# Antibody swaps against sporulation protein Cse60

Target, sporulation protein Cse60 from Bacillota: MKIKIFKDFIGDGFDIVNLENEINNFIKNKKVIDIKQSVIYDNEIGQGFITMTVLYENTKKIDNDYKLL

Starting antibody Fv, numbered sequentially along each chain: VH: EVQLQQSGPELVKPGASVKMSCKASGYTFTDKITHWVKQKPGQGLEWIGYISARHDLIKYNEKFKGKATLTSDKSSSTAYMELSSLTSEDSAVYYCARGRVMDYWGQGTLVTVSA VL: DIVMTQSPATLSVTPGDRVSLSCRASQSVSNYLHWYRQKSHESPRLLIKYATTLESGIPSRFSGSGSGSDFTLSINSVEPEDVGVYYCQNSFLQPFTFGSGTKLEIK

Predicted starting complex, target first:
Amino acid sequence: MKIKIFKDFIGDGFDIVNLENEINNFIKNKKVIDIKQSVIYDNEIGQGFITMTVLYENTKKIDNDYKLL
Amino acid sequence: EVQLQQSGPELVKPGASVKMSCKASGYTFTDKITHWVKQKPGQGLEWIGYISARHDLIKYNEKFKGKATLTSDKSSSTAYMELSSLTSEDSAVYYCARGRVMDYWGQGTLVTVSA
Amino acid sequence: DIVMTQSPATLSVTPGDRVSLSCRASQSVSNYLHWYRQKSHESPRLLIKYATTLESGIPSRFSGSGSGSDFTLSINSVEPEDVGVYYCQNSFLQPFTFGSGTKLEIK
Repeated sequence: MKIKIFKDFIGDGFDIVNLENEINNFIKNKKVIDIKQSVIYDNEIGQGFITMTVLYENTKKIDNDYKLL
Repeated sequence: EVQLQQSGPELVKPGASVKMSCKASGYTFTDKITHWVKQKPGQGLEWIGYISARHDLIKYNEKFKGKATLTSDKSSSTAYMELSSLTSEDSAVYYCARGRVMDYWGQGTLVTVSA
Repeated sequence: DIVMTQSPATLSVTPGDRVSLSCRASQSVSNYLHWYRQKSHESPRLLIKYATTLESGIPSRFSGSGSGSDFTLSINSVEPEDVGVYYCQNSFLQPFTFGSGTKLEIK
């Protein structure tokens, strides 16, 4: 099991479509186990912040065939 | 108290790269984002991007993707910017500035690209 | 990109004059609009944040007004030290864009 963390500020300059596209592009060839979301307000920076954690496994592919040589 | 000390001027040839620094003091570096801003001689201000060392988050103005690379070192409270494949259009003063609103600015780093 | 349009490009005044500098955004930026002054050979300095909030240490002769897409920086009695270029800046959407500036000069 592996994880990939995606994160961005919310509000100023936040683009939900870009974050969605980044996640979707990453997971297109993975076995997704779970996705967890957290949102906090970062008082020191003064902005909301979102974290998306993707729990996944790699799919087996042609690369494993090279080990048989 | 709060200071952003930038590295000295650079005279470089076209096609080279340059890496400049912005050392923060008088505040906790990870509590503030650090912006980079370009100003060509006698011209206005252009936002390059920012880095948040707290969140390991880097954002670029699309215009500067592939030209600028932002990094930081938490242990030295220093932000860095590298400019690659330099041309005369890259000749400018480059500022770092801290905070969600740019309340403190470095003194600027002059980059001159000359054959 | 949000285009920030500043007018006038240059403003020549006499000390004691009341002046107003205009900044217009190509779309609403709410109150995410900040004003800076850059004196010759210096770094920019924050004057007004979030359209109307005076930055600490900035003289009270400076004020900001507006919201959405139309903003004004006012100086109610210009002093010789106020010469420089004034920039507005959007922080509503990336890229964070600056206006082209208004140069304030003394006659």

All structures and binding outcomes here are computed predictions, not measurements.

## Heavy D31E

Problem: The starting sequence, our first working design, has no reliable modelled placement, so heavy D31 in CDR-H1 has no assignable contacts. Is it predicted to be a worse binder after D31E?

Solution: Yes, it is predicted to bind worse. The longer acid leaves the placement uncertain too, so no contacts explain the drop. D31 stays.

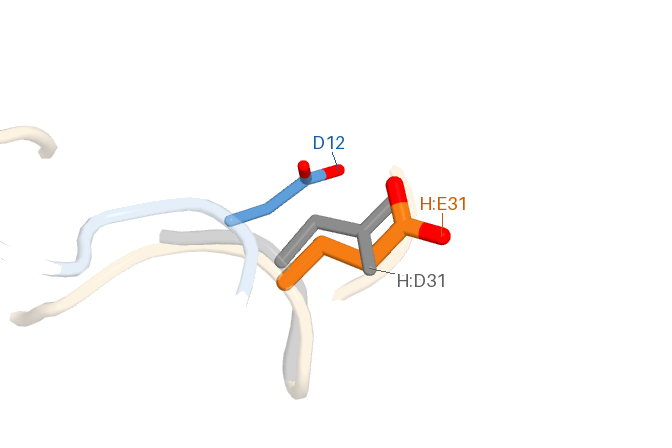
Heavy D31E and target D12, with the old side chain gray, the new one orange and target residues blue. Only one of the repeated predictions is pictured each time, with dashes for its possible hydrogen bonds; the discussion ignores those that don't recur across predictions.

## Light Q94K

Problem: Light Q94 in CDR-L3 likewise has no assignable contacts. Is predicted binding improved by Q94K?

Solution: It appears so. The antibody now has a defined placement, with lysine forming a salt bridge to target D8 and resting against target N18. Pairing opposite charges probably helps anchor it. This becomes the working design.

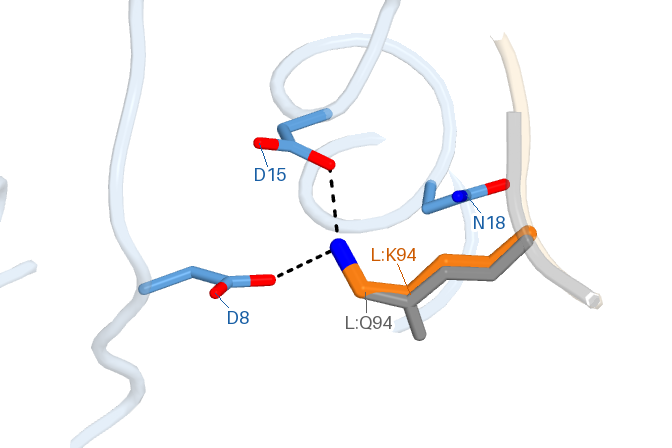
Light Q94K with target D8, D15 and N18.

## Light Y32E

Problem: Light Y32 in CDR-L1 lies against target D12, in a loop. Would the Y32E variant be expected to bind less well than the working design?

Solution: Yes, much weaker binding is predicted. The complex no longer takes a dependable shape. Glutamate replaces a neutral ring with a negative charge that target D12 probably repels. Y32 stays.

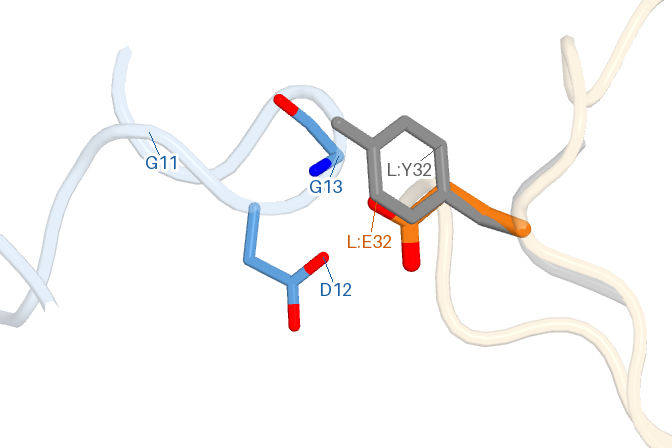
Light Y32E with target G11, D12 and G13.

## Heavy S52I

Problem: Heavy S52 in CDR-H2 touches F9 on a target strand. Is S52I a good or bad idea for predicted binding?

Solution: Neither, really; predicted binding holds about steady. Isoleucine also touches target F9. Heavy R100 gains contact with that ring while heavy H55 and L57 lose it, so the extra bulk seems mainly to redistribute packing. The swap is not kept.

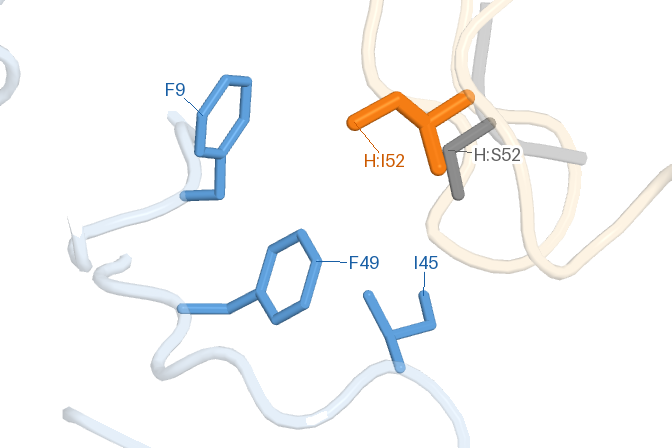
Heavy S52I with target F9, I45 and F49.

## Heavy K59L

Problem: Heavy K59 in CDR-H2 hydrogen-bonds to the backbone of target K7, leans on target D8 and forms a salt bridge with target E22. Is the K59L variant predicted to be worse at binding than the working design?

Solution: Yes, it is predicted to be far worse. The model cannot place it with any certainty. Leucine has neither a charge nor a side-chain hydrogen-bond donor, and this acidic patch probably calls for at least one. K59 stays.

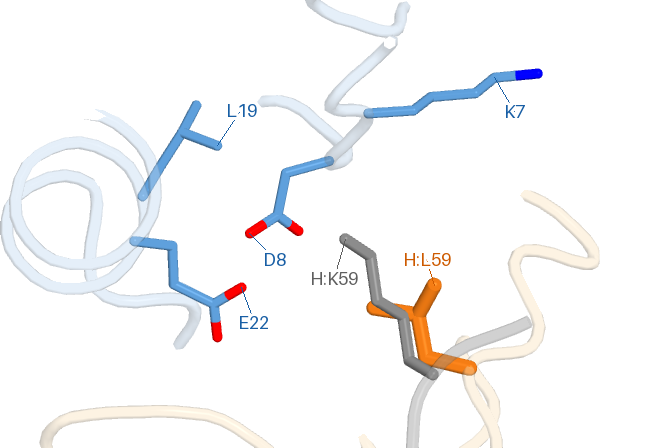
Heavy K59L with target K7, D8, L19 and E22.

## Heavy R100K and light F92Y

Problem: Heavy R100 in CDR-H3 forms a salt bridge with target D12 and touches target Q47. Light F92 in CDR-L3 rests on target F14. Do R100K and F92Y together give better predicted affinity than the working design has?

Solution: Yes, better predicted affinity. Lysine preserves both contacts and adds hydrogen bonds to target Q47 and the backbone of target G46. Tyrosine only grazes target G13, F14 and D15. Elsewhere, heavy I33 reaches target I45, and heavy Y50 meets target F9 and F14. Lysine's smaller tip may fit better, but neither swap can be credited alone. Both enter the working design.

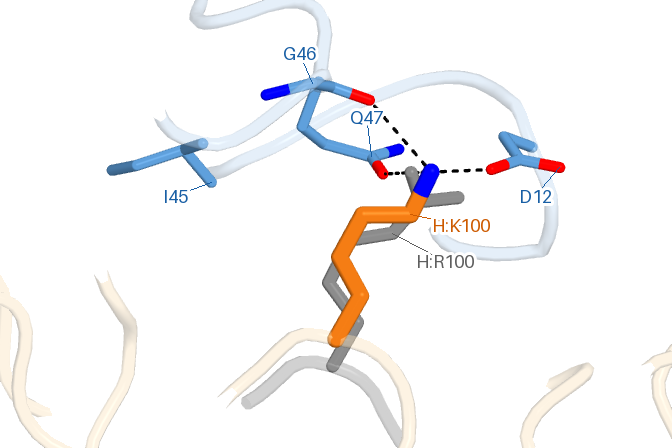
Heavy R100K with target D12, I45, G46 and Q47.

## Light L93N

Problem: Light L93 in CDR-L3 sits against target D15. Is the working design predicted to be a worse binder after L93N?

Solution: No, it is predicted to bind about the same. Asparagine makes the same contact, suggesting that this spot accepts either a greasy or a polar side chain of similar size. L93 stays.

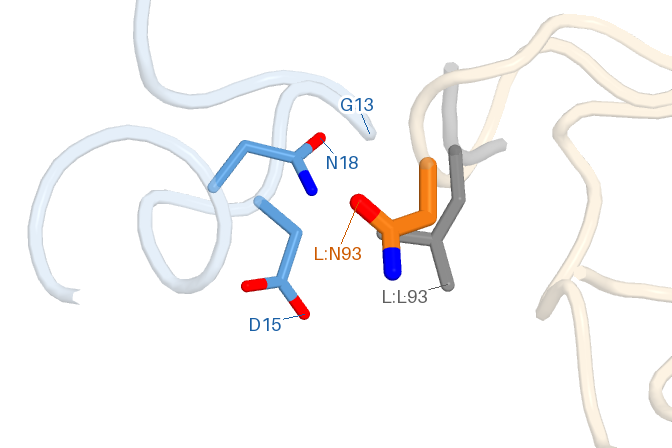
Light L93N with target G13, D15 and N18.

## Heavy D56N

Problem: Heavy D56 in CDR-H2 only brushes target K7. Is predicted binding improved by D56N?

Solution: It appears not; little changes. The new residue hydrogen-bonds to target K7 through its backbone, which needs no particular side chain. The negative charge seems to matter little here. D56 stays.

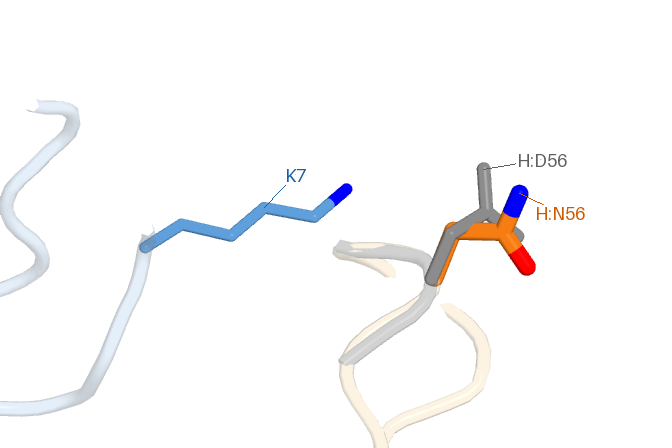
Heavy D56N with target K7.

## Heavy K100N

Problem: Heavy K100 forms a salt bridge with target D12 and hydrogen-bonds to target Q47 and the backbone of target G46. Would the K100N variant be expected to bind less well than the working design?

Solution: Yes, weaker binding is predicted. Asparagine bonds to the backbone of target D12 and touches target F14, but gives up lysine's interactions. A new salt bridge between heavy R54 and target E44 does not make up the difference. Linking target D12 to G46 and Q47 probably takes a long, positive side chain. K100 stays.

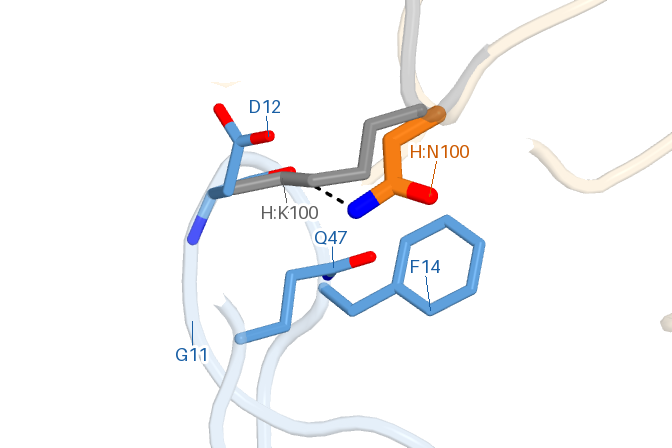
Heavy K100N with target G11, D12, F14 and Q47.

## Light K94Q

Problem: Light K94 forms a salt bridge with target D8. In the present working design, is K94Q a good or bad idea for predicted binding?

Solution: A bad idea; predicted binding drops. Glutamine hydrogen-bonds to target D8, touches target N18 and bonds to it through the backbone. These neutral contacts appear to be worth less than the charge pair, in agreement with the earlier Q94K design. K94 stays.

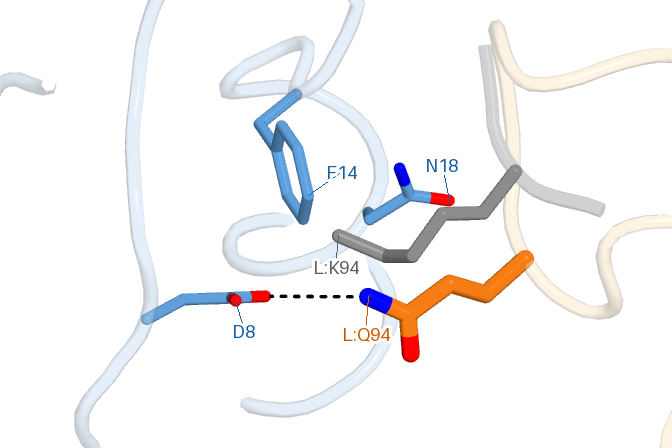
Light K94Q with target D8, F14 and N18.

## Light Y92E

Problem: Light Y92 makes only glancing contact with target G13, F14 and D15. Is the Y92E variant predicted to be worse at binding than the working design?

Solution: No, it is predicted to be better. The backbones of light E92 and target G13 form a hydrogen bond, and light Y50 and S91 each gain one to target D12. The gain comes although heavy Y50 loses target D8 and F14, and heavy K59 loses target E22. Glutamate's side chain finds no partner, so removing the ring may simply let the light chain settle against the target loop. E92 joins the working design.

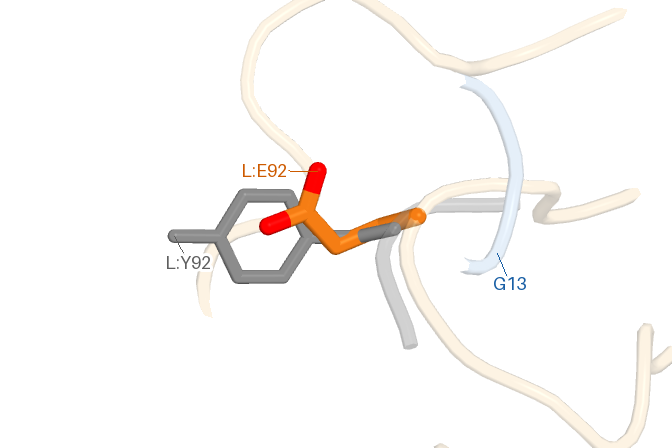
Light Y92E with target G13.

## Light Y50K

Problem: Light Y50 in CDR-L2 lies against target D12 and hydrogen-bonds to it. Does Y50K give better predicted affinity than the working design has?

Solution: No, poorer predicted affinity. Lysine forms a salt bridge with target D12, and the heavy chain recovers contacts with target D8, F14 and E22, but light S91 loses its hold on target D12 and G13. Tyrosine probably supports a local network worth more than the new charge pair. Y50 stays.

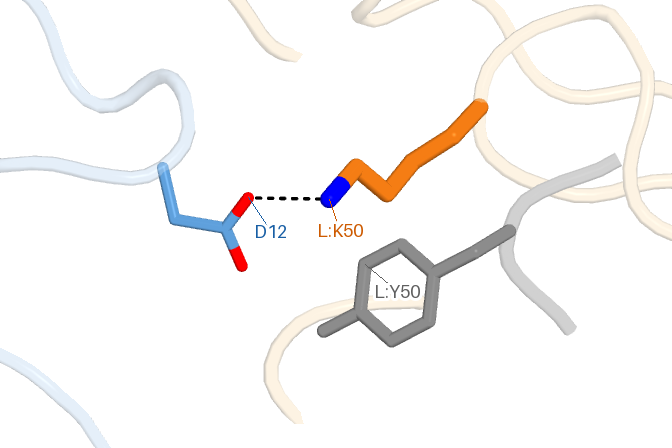
Light Y50K with target D12.

## Heavy S52G

Problem: Heavy S52 touches the ring of target F9. Is the working design predicted to be a worse binder after S52G?

Solution: Yes, it is predicted to bind far worse. Glycine makes no lasting target contact. Heavy H55 loses target F9, heavy I33 loses target I45, and heavy D56 loses a backbone bond to target K7. Since isoleucine was tolerated, the likely problem is having no side chain, which leaves a gap and may loosen CDR-H2. S52 stays.

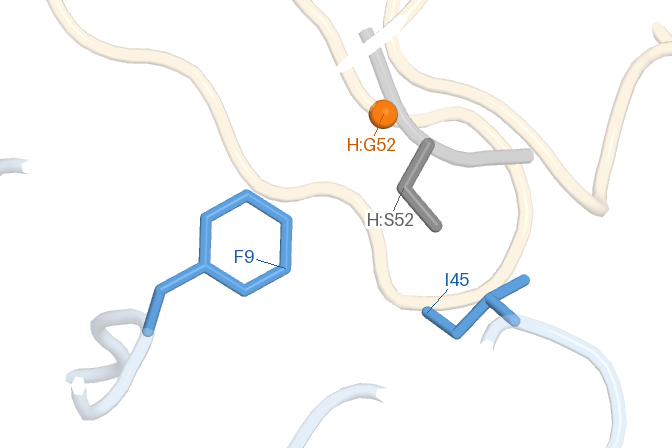
Heavy S52G with target F9 and I45.

## Heavy Y50F and light S91K

Problem: Heavy Y50 in CDR-H2 rests on target F9. Light S91 in CDR-L3 nestles against target D12, hydrogen-bonds to it, and makes a backbone-to-backbone bond with target G13. Is predicted binding improved by Y50F together with S91K?

Solution: It appears not; predicted binding worsens sharply. No trustworthy arrangement emerges. Lysine may be too long for serine's place, or heavy Y50 may need its hydroxyl; this design cannot separate the two. Neither swap is kept.

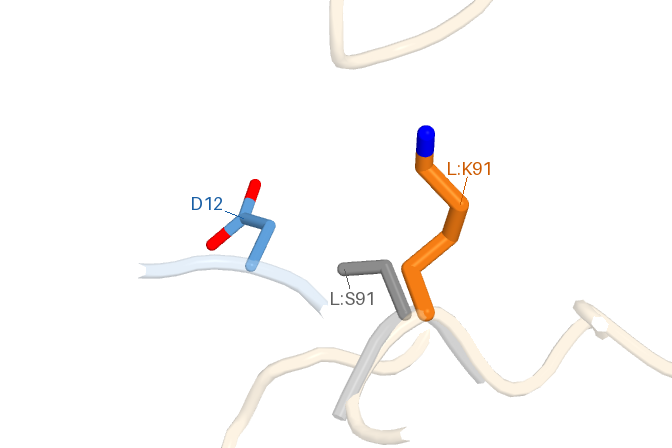
Light S91K with target D12.

## Light Y32K

Problem: Light Y32 still lies against target D12. Would the Y32K variant be expected to bind less well than the working design?

Solution: No; better binding is predicted. Lysine keeps that contact, adds a salt bridge to target D12 and hydrogen-bonds to the backbone of target G11. Heavy K100 also settles against target D12. Taken with Y32E, this suggests that charge matters here. Unlike light Y50K, this swap gains its salt bridge without disturbing light S91. K32 enters the working design.

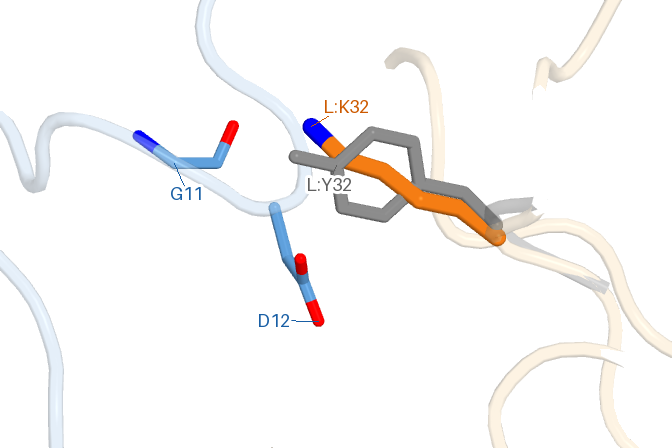
Light Y32K with target G11 and D12.

## Heavy H55R

Problem: Heavy H55 in CDR-H2 presses against target F9 and F49, hydrogen-bonds to target D42, and bonds through its backbone to target K7. Is H55R a good or bad idea for predicted binding?

Solution: A bad idea; predicted binding falls steeply. The antibody's position becomes uncertain. Arginine could in principle pair with target D42, but it probably cannot reproduce histidine's compact fit against the aromatic rings. H55 stays.

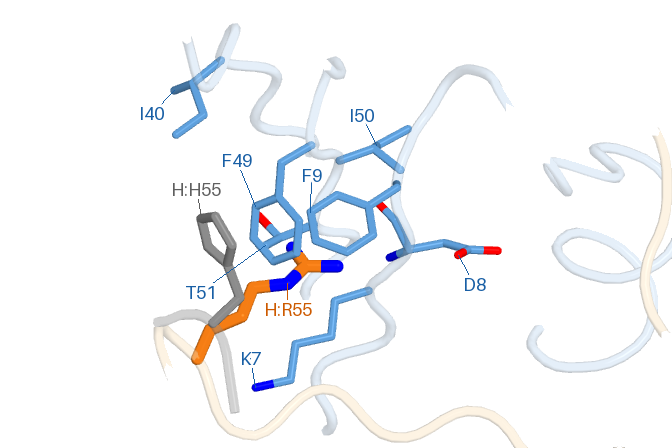
Heavy H55R with target K7, D8, F9, I40, F49, I50 and T51.

## What Cse60 wants from a binder

The best design carries heavy R100K and light Y32K, F92E and Q94K. It is predicted to bind far better than the start, with a confidently modelled interface.

Final sequence: VH: EVQLQQSGPELVKPGASVKMSCKASGYTFTDKITHWVKQKPGQGLEWIGYISARHDLIKYNEKFKGKATLTSDKSSSTAYMELSSLTSEDSAVYYCARGKVMDYWGQGTLVTVSA VL: DIVMTQSPATLSVTPGDRVSLSCRASQSVSNKLHWYRQKSHESPRLLIKYATTLESGIPSRFSGSGSGSDFTLSINSVEPEDVGVYYCQNSELKPFTFGSGTKLEIK

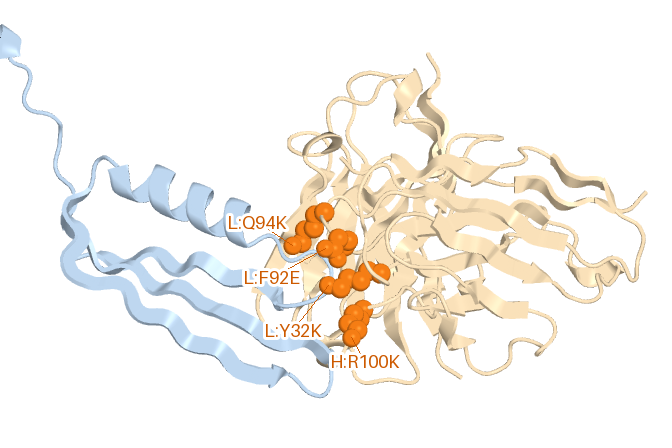
The final complex, with the target pale blue, the binder pale orange and side chains that differ from the start as orange spheres.

Around target D8 and D12, the predictions favor long, positive side chains at light 32, light 94, heavy 59 and heavy 100. They also favor neutral hydrogen bonders at target D12, namely light Y50 and probably S91. At light 92, glutamate does better than tyrosine, with the backbone engaging target G13.

At target F9, the predictions favor close packing from heavy I33, Y50, S52, H55 and L57, with histidine also reaching target F49 and D42. Heavy 52 accepts serine or isoleucine, while heavy 56 and light 93 each tolerate asparagine.

The models argue against an acid at light 32, glycine at heavy 52, and neutral replacements for the lysines at heavy 59, heavy 100 and light 94. Positive charge does not help everywhere on this acidic surface: avoid it where it displaces a well-fitted ring, as at light Y50 and heavy H55.